The target is an acyl carrier protein from Sphingobium.

Target sequence: MARGGDIGMADVAALFADVFGIPAETVESATSADDVGTWDSMGHLVLIQTIEERFRITLEMNEMFEIVDAGSALTVLQRHGASGHA

Starting minibinder sequence: SSVRERLRAVFRPVYERLKDKFPIPEEEFERFVDGAAEIFERKGLDPEEEGLEFLKNFPGFPEEMREEIRRIIAQ

This is the structural model for those sequences.
Amino acid sequence: MARGGDIGMADVAALFADVFGIPAETVESATSADDVGTWDSMGHLVLIQTIEERFRITLEMNEMFEIVDAGSALTVLQRHGASGHA
Amino acid sequence: SSVRERLRAVFRPVYERLKDKFPIPEEEFERFVDGAAEIFERKGLDPEEEGLEFLKNFPGFPEEMREEIRRIIAQ
């Protein structure tokens, strides 16, 4: 996939590995806090901060709540990546 | 007063009722307030206007705790 705005599950998997300390290869669309012990209240705050810093985007408040699994994280990132890179 | 102090004041009544069912140490409450305040400062959010909505919808709490938070705020 071309760089410069194309974001895929591999990018989310790398993000989750860095934030939660889990192997990237274990990340699936349905991977949620139920599956990840380090994804607690503080883990979610760190996830939000890391997304904004790494991808250089500003999440709306409702988007911070939308992210509940790897799939929803990807959806939110793609929404910003497709619109923010040009 | 600071965003952190204002946010703490908004969150504290919920925390005090939540403690009846969940053993949440003051230290953990304060850490959450600090992290949330950092977000509020960065985004320019108003603690009094946005604080309870943030708390009600925050997905990082265990399911039973989220249900109780929503119940408390709905009262």

All structures and binding outcomes described here come from computation, not from measurement.

The first candidate puts histidine in place of Lys43, in the binder's second helix. The lysine forms a salt bridge with target Glu52, hydrogen-bonds to the backbone of target Leu59 and rests against target Met64. Predicted affinity rises sharply, and this candidate becomes the template, the design on which further replacements are made. His43 hydrogen-bonds to both of the lysine's polar partners and fits against target Glu52, Thr58, Leu59 and Met64. A compact ring probably serves this partly polar site better than a flexible chain does.

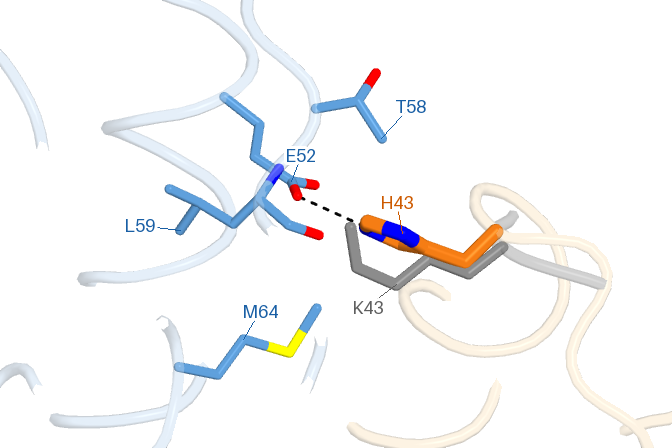
Histidine in place of binder Lys43, with the old side chain gray, the new one orange, and target Glu52, Thr58, Leu59 and Met64 blue. Dashes in these pictures mark polar contacts in a single prediction; the description keeps to bonds found in a majority of the models.

Next come histidine in place of binder Arg42, which pairs with target Glu53, and tyrosine in place of binder Phe54, which lies against target Met61 and Phe65. The pair is predicted to weaken binding greatly, and no reliable bound structure emerges. Losing a salt bridge could be responsible, as could pushing a hydroxyl into an oily patch.

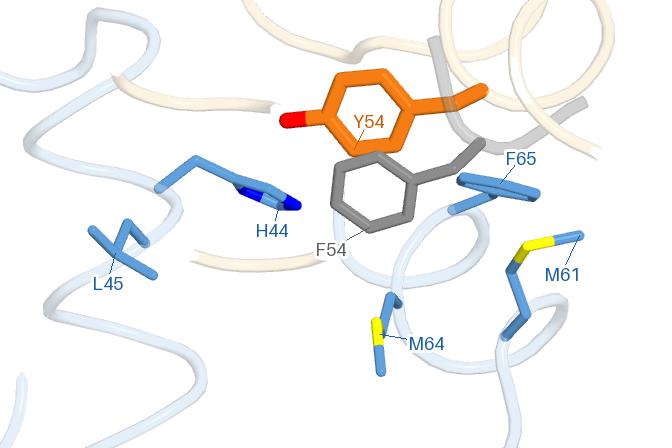
Tyrosine in place of binder Phe54, near target His44, Leu45, Met61, Met64 and Phe65.

Another candidate tries phenylalanine in place of the template's His43, the hydrogen-bonding partner of target Glu52 and Leu59. It is predicted to bind far worse, with no dependable placement on the target. Phenylalanine offers a ring but neither hydrogen bond, which suggests that shape alone is not enough.

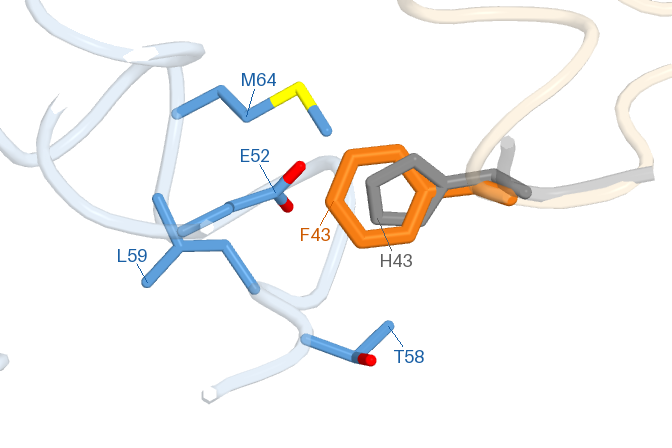
Phenylalanine in place of binder His43, overlaid on the template's pose beside target Glu52, Thr58, Leu59 and Met64.

Two replacements follow together: methionine in place of binder Glu53, which grazes target Met61 and Phe65, and methionine in place of binder Phe58, a loop residue touching target Ser41, His44 and Leu45. Predicted affinity holds steady, and the template stays. Binder Met53 sits more firmly against target Met61 and Phe65, while binder Met58 keeps target His44 and Leu45 but loses Ser41. Other contacts come and go, including the loss of binder His43's bond to the target backbone, so gains and losses may cancel.

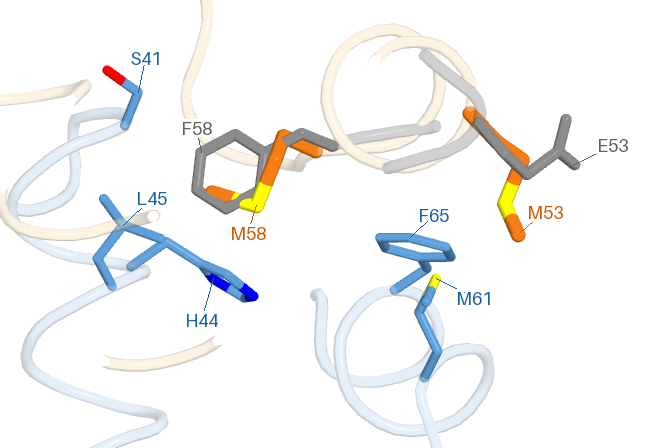
Methionines in place of binder Glu53 and Phe58, with target Ser41, His44, Leu45, Met61 and Phe65.

With tryptophan in place of binder His43, a double ring enters the site among target Glu52, Thr58, Leu59 and Met64. Predicted affinity falls steeply, and the complex cannot be modelled with confidence. Tryptophan can donate a hydrogen bond, but is probably too bulky to take up histidine's position.

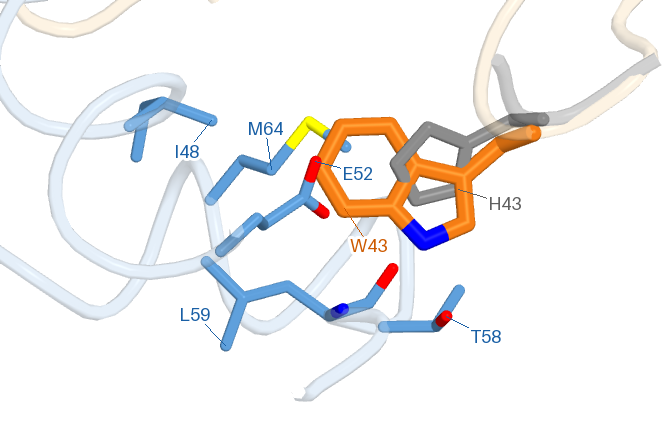
Tryptophan in place of binder His43, overlaid on the template's pose beside target Ile48, Glu52, Thr58, Leu59 and Met64.

In the binder's first helix, a candidate has isoleucine in place of Leu18, which makes no consistent contact with the target. Predicted binding is essentially unchanged, so leucine stays. Isoleucine does not engage the target either, as expected for a conservative replacement away from the interface.

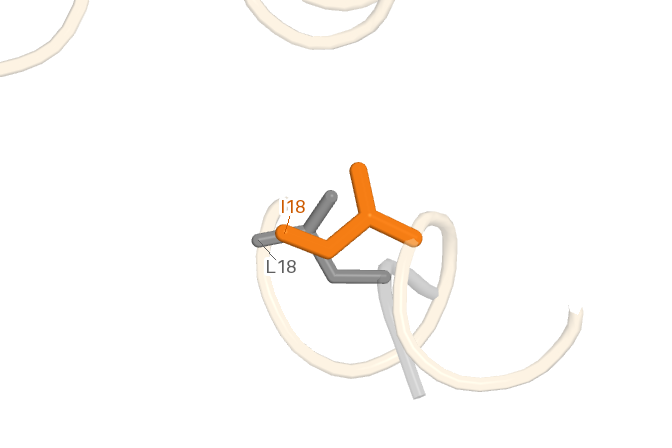
Isoleucine in place of binder Leu18, with no target residue near enough to show.

Alanine in place of binder Arg31 shortens a second-helix side chain that leans on target Met42. The candidate is predicted to bind about as well as the template and is not adopted. Alanine still reaches the methionine, so arginine's length and charge seem to add little.

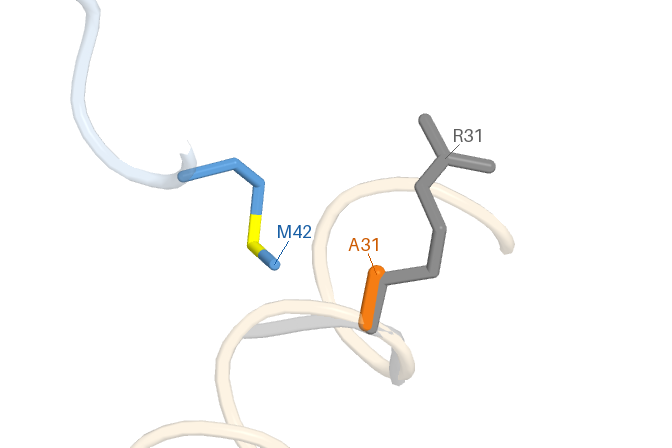
Alanine in place of binder Arg31, beside target Met42.

Leucine in place of binder His43 changes the residue bonded to target Glu52 and the Leu59 backbone. This is predicted to weaken binding severely, leaving the bound arrangement uncertain. Leucine might suit nearby target Met64, but it cannot hydrogen-bond through its side chain. The site appears to need a polar group of modest size.

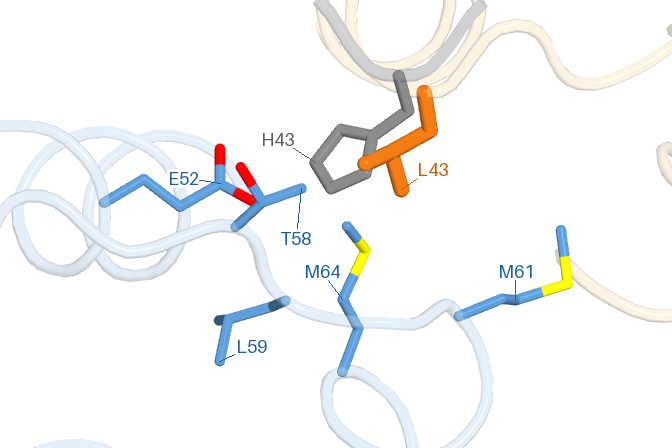
Leucine in place of binder His43, among target Glu52, Thr58, Leu59, Met61 and Met64.

The next candidate combines glutamine in place of binder Gly35, whose backbone hydrogen-bonds to target Gln49, with valine in place of binder Leu45, a loop residue that brushes target Met61. It is predicted to bind much worse. Binder Gln35 contacts target Met42 and Leu45, binder Val45 meets target Met61, and binder Phe32 and Phe40 gain contacts too, but the bond to Gln49 disappears. A side chain at position 35 may prevent the helix from approaching closely, though the valine could share the blame.

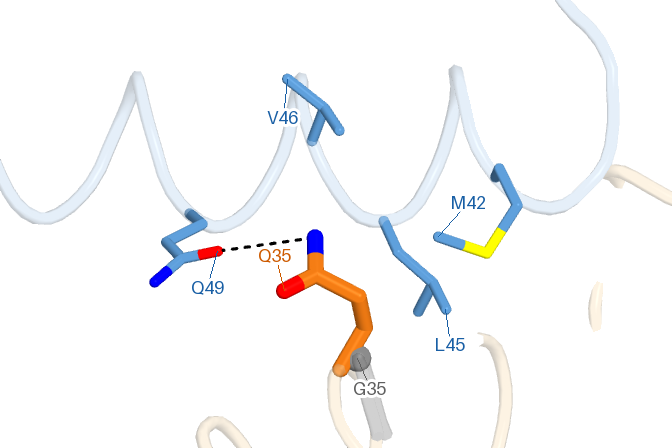
Glutamine in place of binder Gly35, near target Met42, Leu45, Val46 and Gln49.

Histidine in place of binder Arg42, the partner of target Glu53, is now paired with histidine in place of binder Phe61, which touches target Ser41. Predicted affinity falls. Binder His42 only skims target Glu52, and binder His61 makes scant contact with Ser41, although binder Leu45 settles against target Met61. The lost salt bridge and the looser loop contact are both plausible causes.

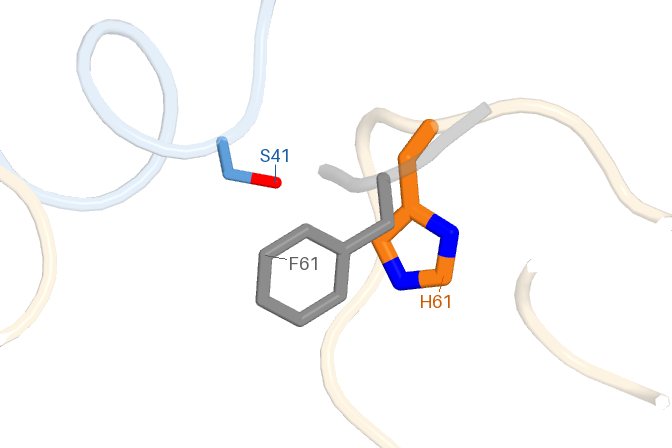
Histidine in place of binder Phe61, beside target Ser41.

Aspartate in place of binder Pro59 alters a loop residue nestled against target His44 and Phe65. The replacement is predicted to weaken binding drastically, and no trustworthy pose is found. Proline likely both stiffens the loop and covers the target's rings, whereas aspartate is more flexible and brings a charge to a largely nonpolar spot.

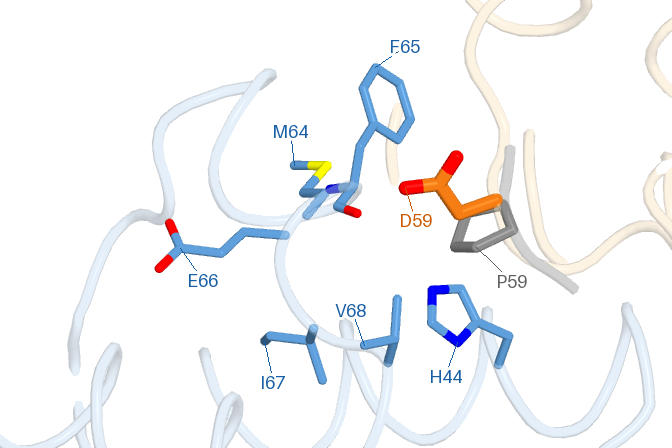
Aspartate in place of binder Pro59, near target His44, Met64, Phe65, Glu66, Ile67 and Val68.

Back on the binder's second helix, a candidate carries valine in place of Ala36, which only just reaches target Leu45. It is predicted to bind better and becomes the template. Val36 makes solid contact with that leucine, and binder Pro59 picks up target Val68. Valine's two extra methyl groups probably fill a small hydrophobic gap.

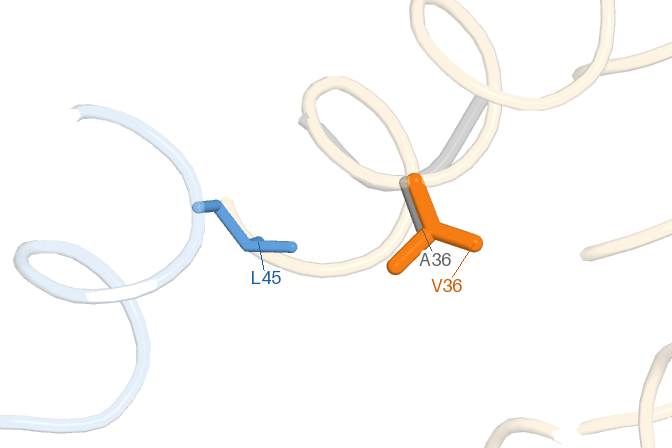
Valine in place of binder Ala36, beside target Leu45.

The new template receives arginine in place of Glu38, which hydrogen-bonds to target Gln49 but lies near the like-charged target Glu53. It also receives proline in place of Phe58, which covers target Ser41, His44 and Leu45. Predicted affinity drops a long way. Binder Arg38 hardly meets Gln49, binder Pro58 has no lasting target contact, and binder Pro59 loses target Val68. Any relief from charge repulsion seems outweighed by the lost hydrogen bond, the lost packing, or both.

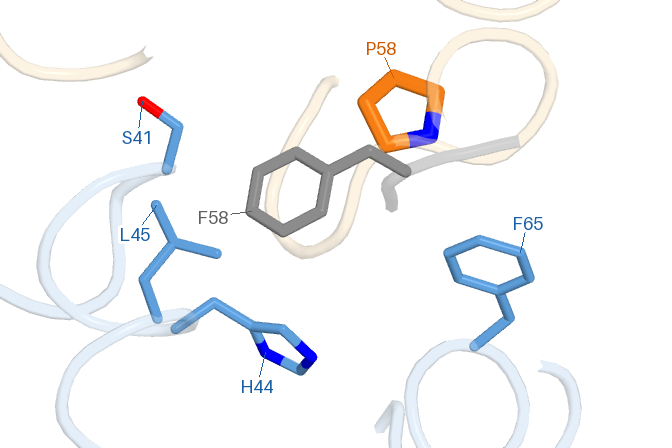
Proline in place of binder Phe58, with target Ser41, His44, Leu45 and Phe65.

Alanine in place of binder Arg31, the neighbor of target Met42, is tried again on this template. Predicted affinity stays level, and arginine remains. The contact with Met42 again survives, supporting the idea that it needs little side chain.

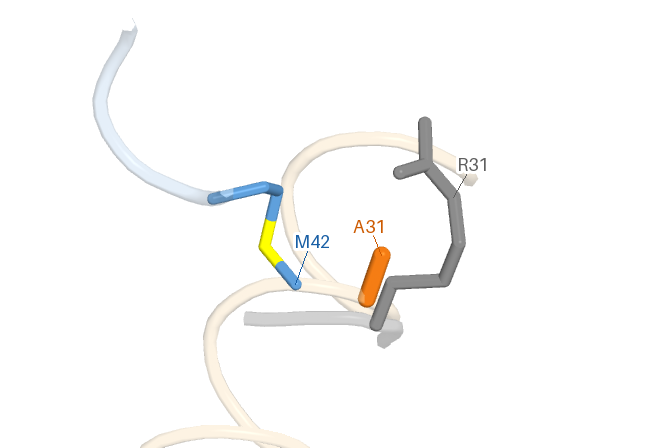
Alanine in place of binder Arg31, next to target Met42.

On the binder's third helix, asparagine in place of Phe54 changes a residue now set against target Leu45, Met61 and Phe65. The candidate is predicted to bind far worse and has no convincing docked structure. A small amide probably cannot cover this hydrophobic patch. Together with the earlier tyrosine candidate, this suggests that the site disfavors polar groups.

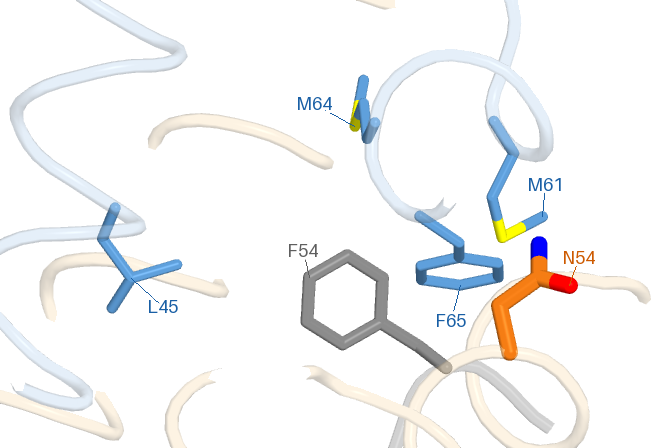
Asparagine in place of binder Phe54, overlaid on the template's pose beside target Leu45, Met61, Met64 and Phe65.

Another pairing puts asparagine in place of binder Glu50, which lightly touches target Met61, and histidine in place of binder Phe58, the ring against target Ser41, His44 and Leu45. Together they are predicted to strengthen binding, and both enter the template. Asn50 lies closer against Met61, while His58 keeps all three neighbors and adds a hydrogen bond to the Ser41 backbone. Binder Phe32, Ile39 and Glu53 gain contacts, although binder Arg42 loses its salt bridge to target Glu53. The added hydrogen bond and the removal of a negative charge near an acidic target may each help, but neither replacement is tested alone.

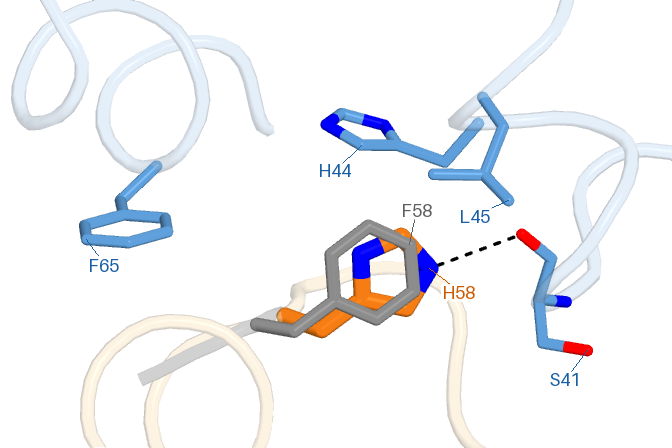
Histidine in place of binder Phe58, with target Ser41, His44, Leu45 and Phe65.

Threonine in place of binder Leu45 changes a loop residue that now rests on target Met61. Predicted binding hardly moves, and the template keeps leucine. Threonine makes only glancing contact, and binder Glu53 also lets go of Met61, but binder Phe40 reaches it and perhaps compensates.

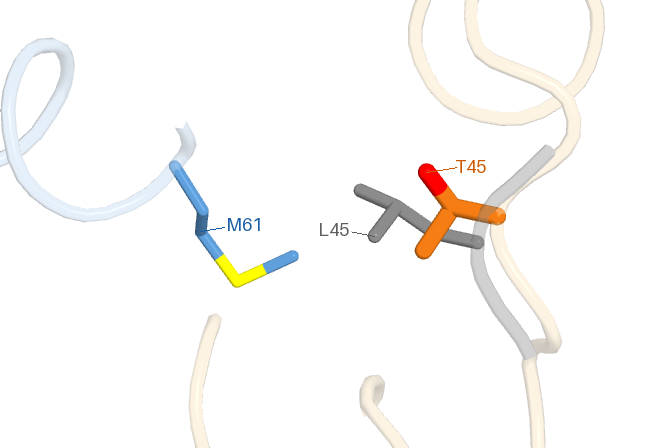
Threonine in place of binder Leu45, beside target Met61.

The best design overall therefore carries Val36, His43, Asn50 and His58, and is predicted to bind far better than the starting minibinder.

Final sequence: SSVRERLRAVFRPVYERLKDKFPIPEEEFERFVDGVAEIFERHGLDPEENGLEFLKNHPGFPEEMREEIRRIIAQ

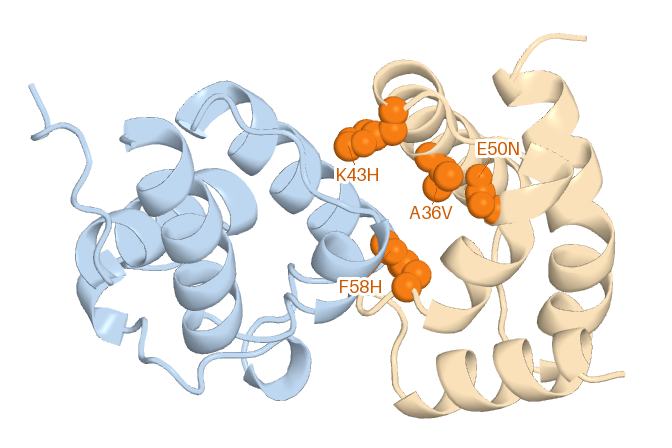
The final complex, with the target pale blue, the binder pale orange and the side chains that differ from the start as orange spheres.

For this target, the predictions favor hydrophobic coverage flanked by well-placed hydrogen bonds. Binder Phe32, Val36, Ile39 and Phe54 surround target Leu45, with Phe54 also covering target Met61 and Phe65, and Ile39 reaching target Met64. These positions call for nonpolar side chains. The clearest polar preference is histidine at binder position 43, bonding to target Glu52 and the Leu59 backbone. Nearby, binder Glu38 bonds to target Gln49, and binder Arg42 ends up paired with target Glu52.

In the binder's loop, the predictions favor a side chain at 58 large enough to cover target His44 and Leu45, with histidine also bonding to target Ser41. Proline suits binder position 59, beside the backbone hydrogen bond from binder Gly60 to that same serine. Binder positions 18, 31 and 45 appear more forgiving.

The predictions argue against nonpolar or oversized residues at binder position 43, a small polar residue at 54 and a negative charge at 59. Glutamine at 35, arginine at 38, histidine at 42 or 61, valine at 45, tyrosine at 54 and proline at 58 also deserve caution, though each is seen only alongside another replacement.